User: The target is a cytidine deaminase from Bacillota, possibly a single domain of it, and the binder is a nanobody.

Target: MDREALIEAAKQAREKAYVPYSKFQVGAALLTTNGKVIQGCNVENASYGLTNCAERTALFKAISDGESTFAAMAVIGDTEEPISPCGACRQVMVELCPPDMPVILTNLKGDVTETTVKALLPGAFDKEDLAYDRTDQT

Starting nanobody: QVQLVESGGGLVQAGGSLRLSCAASGSGVRFLPMGWYRQAPGKQRDFLAVITTSGGTIYADSVKGRFTISRDNAKNTAYLQMNSLKVEDTAVYYCAALTDDRPRGYYWGQGTQVTVSS

Where is the site?

Advisor: It spans the target's N-terminus, the stretches Leu31 to Gly35, Ser68 to Ala72 and Glu95 to Pro102, and Glu114. The nanobody reaches it with its CDR loops and framework. Numbering is sequential along each chain, not by an antibody scheme. All structures and binding effects here are computed, with no binder made or tested.

User: The first step is Thr99Leu in CDR3, where the threonine only grazes target Thr69. What happens?

Advisor: It is predicted to weaken binding greatly, leaving no reliable placement for the nanobody. So faint a contact does not explain this; the threonine may support the loop's shape.

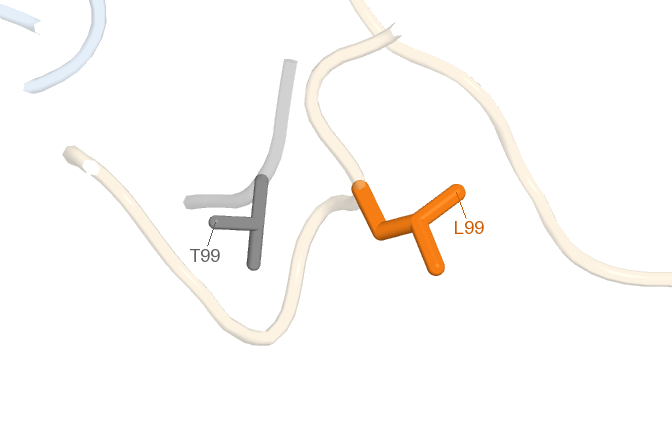
Thr99Leu, with no target residue close enough to draw; close-ups show old side chains in gray, new ones in orange and target residues in blue. Here and below, any dashes link polar atoms that lie close in one sampled model; some don't hold up in repeat predictions, and the text doesn't count them.

User: What about Ile58Tyr/Tyr107Asp? Ile58 in CDR2 rests against target Asp2, Arg3 and Leu31, while Tyr107 in CDR3 brushes target Arg134.

Advisor: The pair is expected to hurt badly, and the binding mode becomes uncertain. Tyrosine may be too bulky at 58, though either change could be responsible.

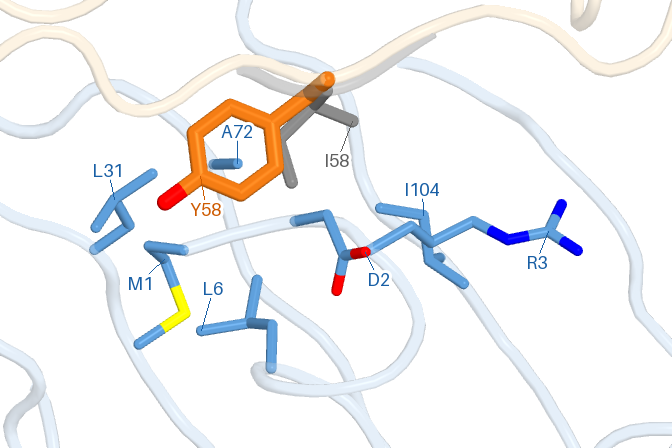
Ile58Tyr with target Asp2, Arg3, Leu6 and Leu31.

User: And Gly56Ser/Ile58Leu, both in CDR2? Gly56 hardly reaches target Met1.

Advisor: This is predicted to strengthen binding and becomes the current lead. The nanobody shifts, setting Ser56 against target Met1 and Leu58 against target Arg3 and Pro102. Binder Leu32 and Thr52 gain contact with target Thr33, while binder Arg104 loses its hydrogen bond to target Ser68. A small added side chain and a differently branched hydrocarbon may fit more closely, but their effects cannot be separated.

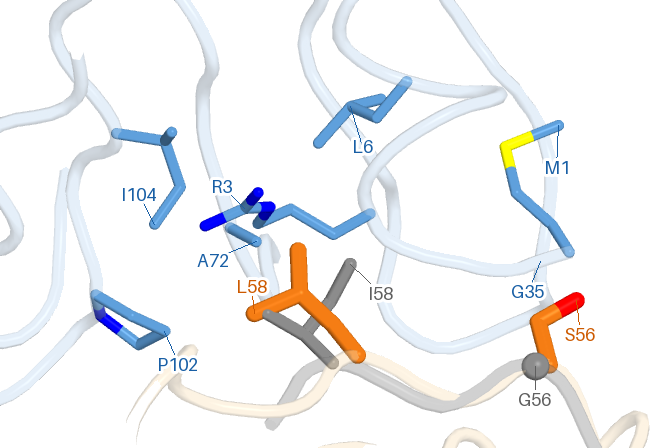
Gly56Ser/Ile58Leu with target Met1, Arg3, Ala72 and Pro102.

User: Leu58Thr/Arg104Ser alters that leucine and the CDR3 arginine, which lies against target Leu96 and hydrogen-bonds to its backbone. How does it fare?

Advisor: It is expected to hurt severely, with no dependable complex. A short, polar threonine may cover target Pro102 poorly, though the serine could also contribute.

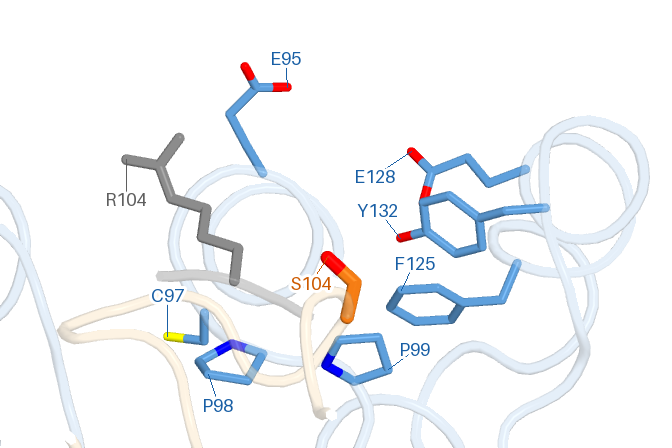
Arg104Ser with target Glu95, Cys97 and Pro98.

User: Next is Thr53Glu/Leu98Phe. Thr53 in CDR2 hydrogen-bonds to the backbone of target Thr33, and Leu98 in CDR3 touches target Pro98.

Advisor: Binding is predicted to weaken sharply, and no clear arrangement emerges. Glutamate may disturb the backbone pairing, or the rigid ring may crowd the target.

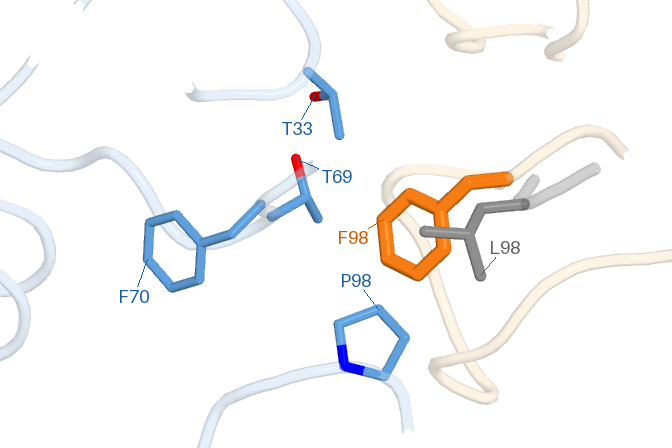
Leu98Phe with target Thr33, Thr69, Phe70 and Pro98.

User: How about Thr52Asp/Leu58Tyr? Thr52 in CDR2 nestles among target Leu31, Thr33 and Gly35, and Leu58 meets target Arg3 and Pro102.

Advisor: These are expected to hurt a great deal, leaving the placement unresolved. Burying a charge beside target Leu31 is probably costly, and tyrosine may again be oversized.

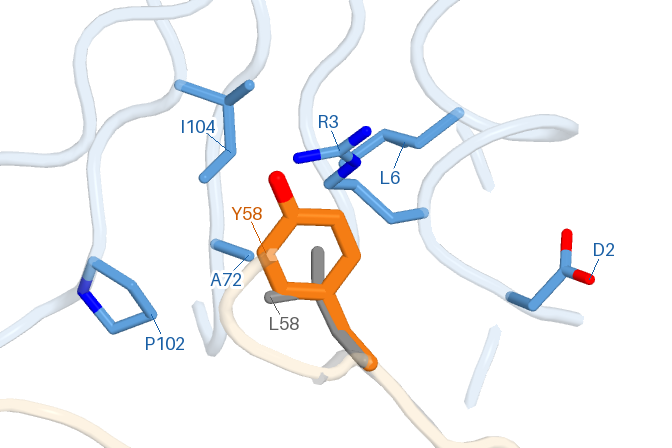
Leu58Tyr with target Arg3, Leu6, Ala72 and Pro102.

User: Thr52Lys/Tyr59Phe puts the opposite charge at 52. Its CDR2 neighbor Tyr59 only skims target Arg3 and Glu114.

Advisor: This is predicted to weaken binding greatly, with no trustworthy complex. A long, charged lysine seems a likelier cause than the missing hydroxyl, though neither is isolated.

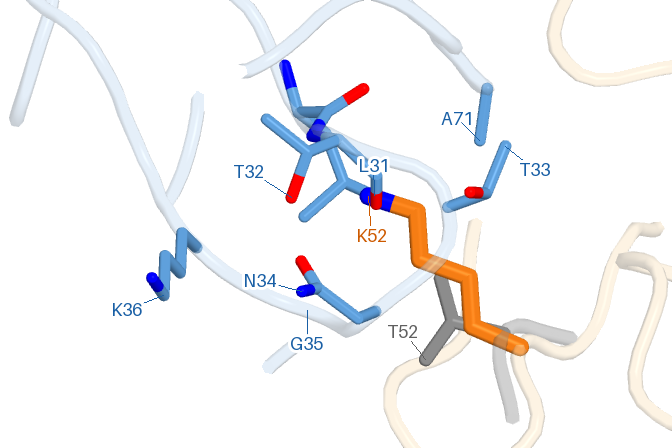
Thr52Lys with target Leu31, Thr33 and Gly35.

User: What of Leu58Tyr/Arg104Ile, replacing the residues beside target Pro102 and Leu96 respectively?

Advisor: It is expected to hurt heavily, and the nanobody finds no settled position. Tyr58 now recurs in poor variants with different partners, which suggests a size limit without proving one.

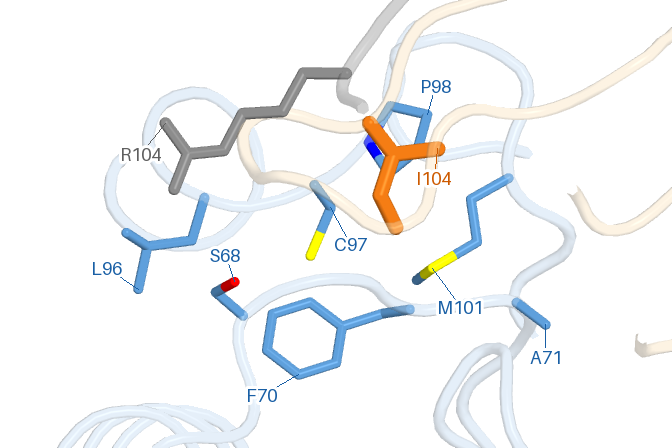
Arg104Ile with target Ser68, Leu96, Cys97 and Pro98.

User: And Thr52Ala alone, shortening the side chain among target Leu31, Thr33 and Gly35?

Advisor: Even this is predicted to weaken binding drastically, and the binding mode is unclear. Threonine itself evidently matters. Its compact branch probably fills a space that alanine leaves empty and charged residues suit poorly.

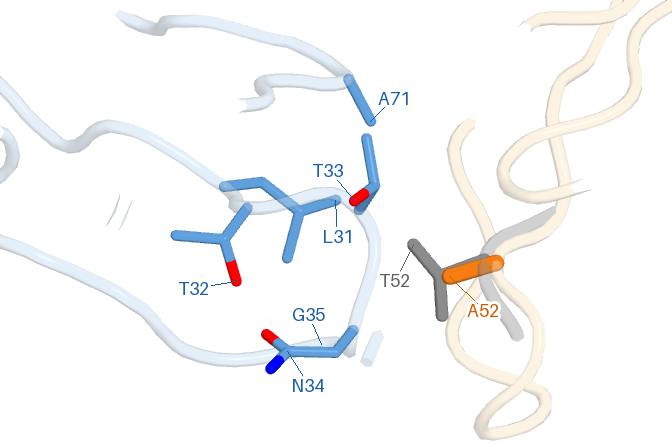
Thr52Ala with target Leu31, Thr33, Gly35 and Ala71.

User: Arg104Asn removes the arginine that hydrogen-bonds to target Leu96. What follows?

Advisor: Predicted binding is about unchanged, so the current lead stays. Asparagine makes only glancing contact with target Pro98, Pro99 and Lys127. The arginine thus seems dispensable, which points toward position 58 in the earlier pairs, although serine and isoleucine could behave differently from asparagine.

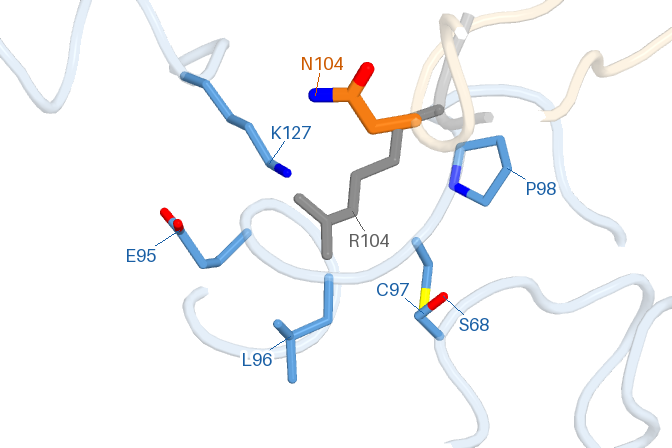
Arg104Asn with target Glu95, Leu96, Pro98 and Lys127.

User: Consider Pro33Tyr/Pro103Trp. Pro33 in CDR1 leans on target Thr33, and Pro103 in CDR3 on target Thr69.

Advisor: Together they are expected to hurt badly, yielding no convincing complex. Large rings may not fit here, and losing the prolines could reshape both loops.

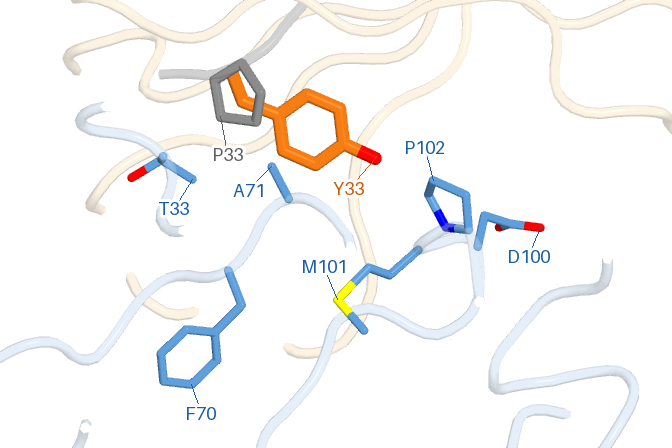
Pro33Tyr with target Thr33, Phe70 and Ala71.

User: What about Ser54His in CDR2? The serine hydrogen-bonds to the backbone of target Asn34.

Advisor: It is predicted to weaken binding greatly. Yet histidine keeps that bond and adds contact with target Asn34, while binder Arg104 moves its hydrogen bond from target Leu96 to Glu95. The contacts do not explain the loss.

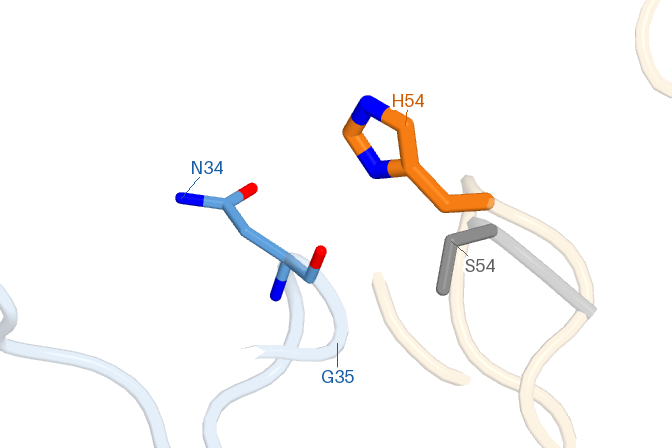
Ser54His with target Asn34 and Gly35.

User: And Leu32Gly in CDR1, where the leucine lies against target Thr33 and Thr69?

Advisor: This is expected to help, and it joins the current lead. Glycine scarcely reaches target Thr33, and binder Arg104 loses its bond to target Leu96. However, binder Asp61, Leu98 and Pro103 gain contact with target Glu114, Thr69 and Ser68 respectively. Less bulk or a freer backbone may let the rest of the nanobody settle closer.

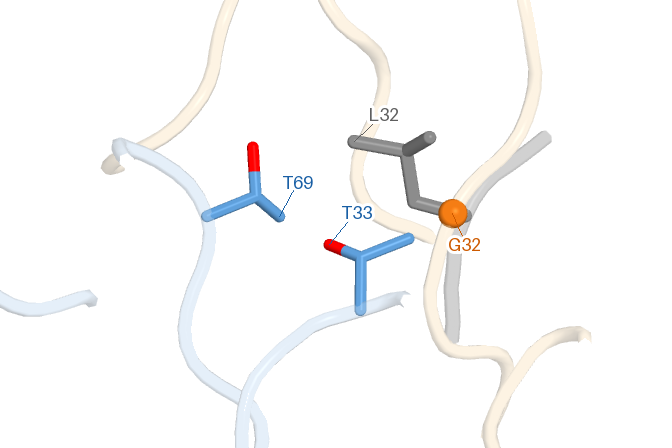
Leu32Gly with target Thr33 and Thr69.

User: Now Pro33Tyr/Thr52Gln. The proline currently touches target Thr33, Thr69 and Ala71, and the threonine still meets target Leu31, Thr33 and Gly35.

Advisor: Binding is predicted to weaken severely, with the placement in doubt. Both changes enlarge residues near target Thr33, so crowding is plausible, and losing Thr52 might suffice.

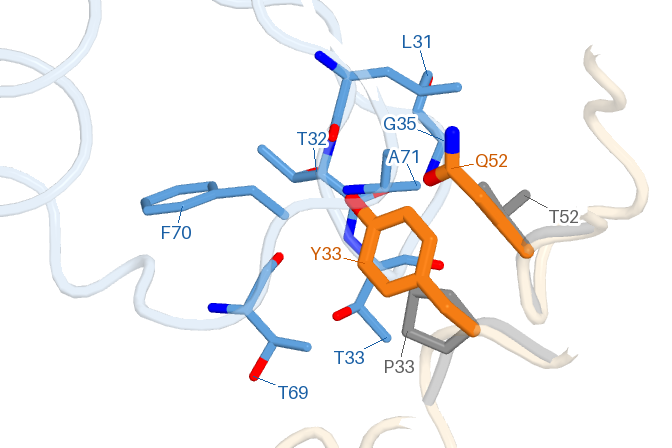
Pro33Tyr/Thr52Gln with target Leu31, Thr33, Gly35 and Ala71.

User: How does Gly32Ser/Thr53Gln do? Gly32 is just within reach of target Thr33, whose backbone hydrogen-bonds with binder Thr53.

Advisor: It is expected to hurt greatly, and no well-defined complex results. Position 32 may need glycine's flexibility, or glutamine may unsettle the backbone pairing.

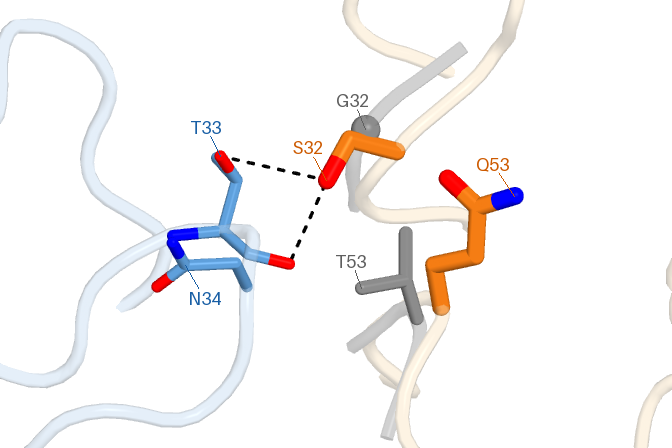
Gly32Ser/Thr53Gln with target Thr33 and Asn34.

User: What about Pro33Ser/Leu98Thr? Pro33 contacts target Thr33, Thr69 and Ala71, and Leu98 contacts target Thr69 and Pro98.

Advisor: The pair is predicted to strengthen binding greatly and is carried into the current lead. Both new residues sit against target Thr33. Binder Thr53 gives up its side-chain hydrogen bond but keeps the backbone pairing, and binder Leu58 leaves target Pro102. Small hydroxyl-bearing residues may suit this polar loop, though the contacts alone do not explain the gain and neither change can be credited separately.

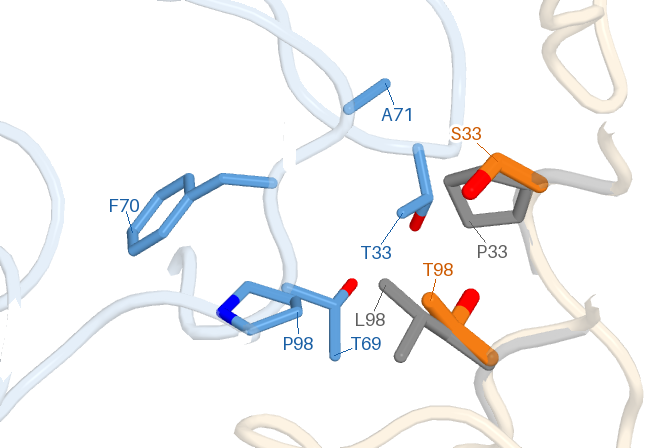
Pro33Ser/Leu98Thr with target Thr33, Thr69, Ala71 and Pro98.

User: And Ser33Leu/Ser56Gly? These serines touch target Thr33 and Met1 respectively.

Advisor: This is expected to hurt. Leucine keeps target Thr33 and reaches Ala71, but binder Thr98 loses its contact with target Thr33, and glycine nearly loses target Met1. Either added bulk at 33 or the gap at 56 could be the cause.

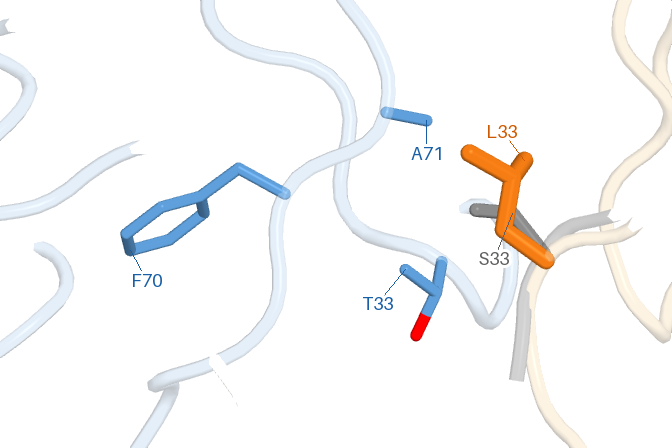
Ser33Leu with target Thr33, Phe70 and Ala71.

User: What happens with Thr53Lys/Ser54Leu? Thr53 pairs backbone to backbone with target Thr33, and Ser54 now only brushes target Asn34 and Gly35.

Advisor: It is predicted to weaken binding sharply. Lysine preserves the pairing and leucine rests against target Asn34, so the contacts offer no clear cause. Together with the histidine result, this hints that the CDR2 turn prefers small residues.

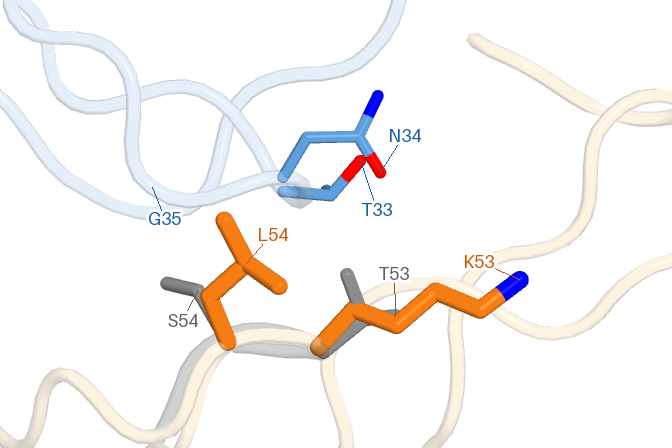
Thr53Lys/Ser54Leu with target Thr33, Asn34 and Gly35.

User: Which design comes out best overall?

Advisor: The one carrying Leu32Gly/Pro33Ser/Gly56Ser/Ile58Leu/Leu98Thr. It is predicted to bind far more strongly than the start, with a confidently modelled interface.

Final nanobody: QVQLVESGGGLVQAGGSLRLSCAASGSGVRFGSMGWYRQAPGKQRDFLAVITTSGSTLYADSVKGRFTISRDNAKNTAYLQMNSLKVEDTAVYYCAATTDDRPRGYYWGQGTQVTVSS

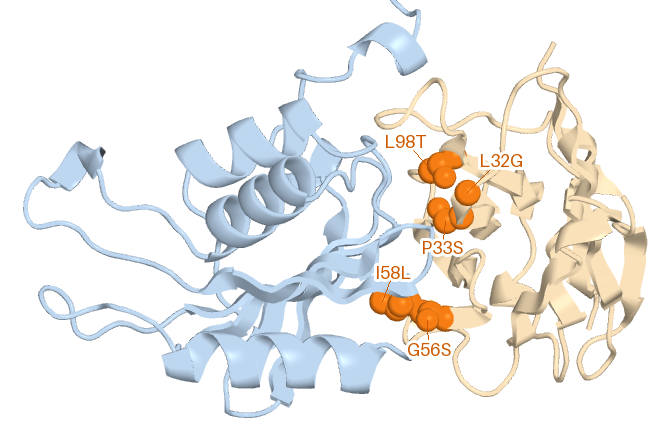
The final complex, with the target in pale blue, the binder in pale orange and side chains that differ from the start as orange spheres.

User: So what does this target want from a binder?

Advisor: The predictions favor small residues around target Thr33: glycine at binder position 32, serine at 33 and threonine at 98, the latter two supported as a pair. In CDR2 they favor Thr52 against target Leu31, Thr33 and Gly35, compact Thr53 and Ser54 at the turn, Ser56 beside target Met1, and a medium-sized hydrocarbon at 58, where leucine ends up against target Arg3 and Ala72. Binder Thr53 and Thr57 pair with the backbones of target Thr33 and Met1.

The framework supplies further modelled contacts, though no step probes them. Binder Asp61 and Lys64 form salt bridges with target Arg3 and Glu4, binder Phe47 covers target Pro102, and binder Tyr37 and Trp108 meet target Asp100, as does Tyr106 of CDR3. Binder Arg104 ends in a salt bridge with target Glu95, although asparagine is tolerated there in an earlier design.

The predictions argue against replacing binder Thr52, or introducing histidine at 54 or leucine at 99. Less certainly, because those changes come in pairs, they disfavor aromatic rings at 33, 58, 98 and 103, and long side chains at 53.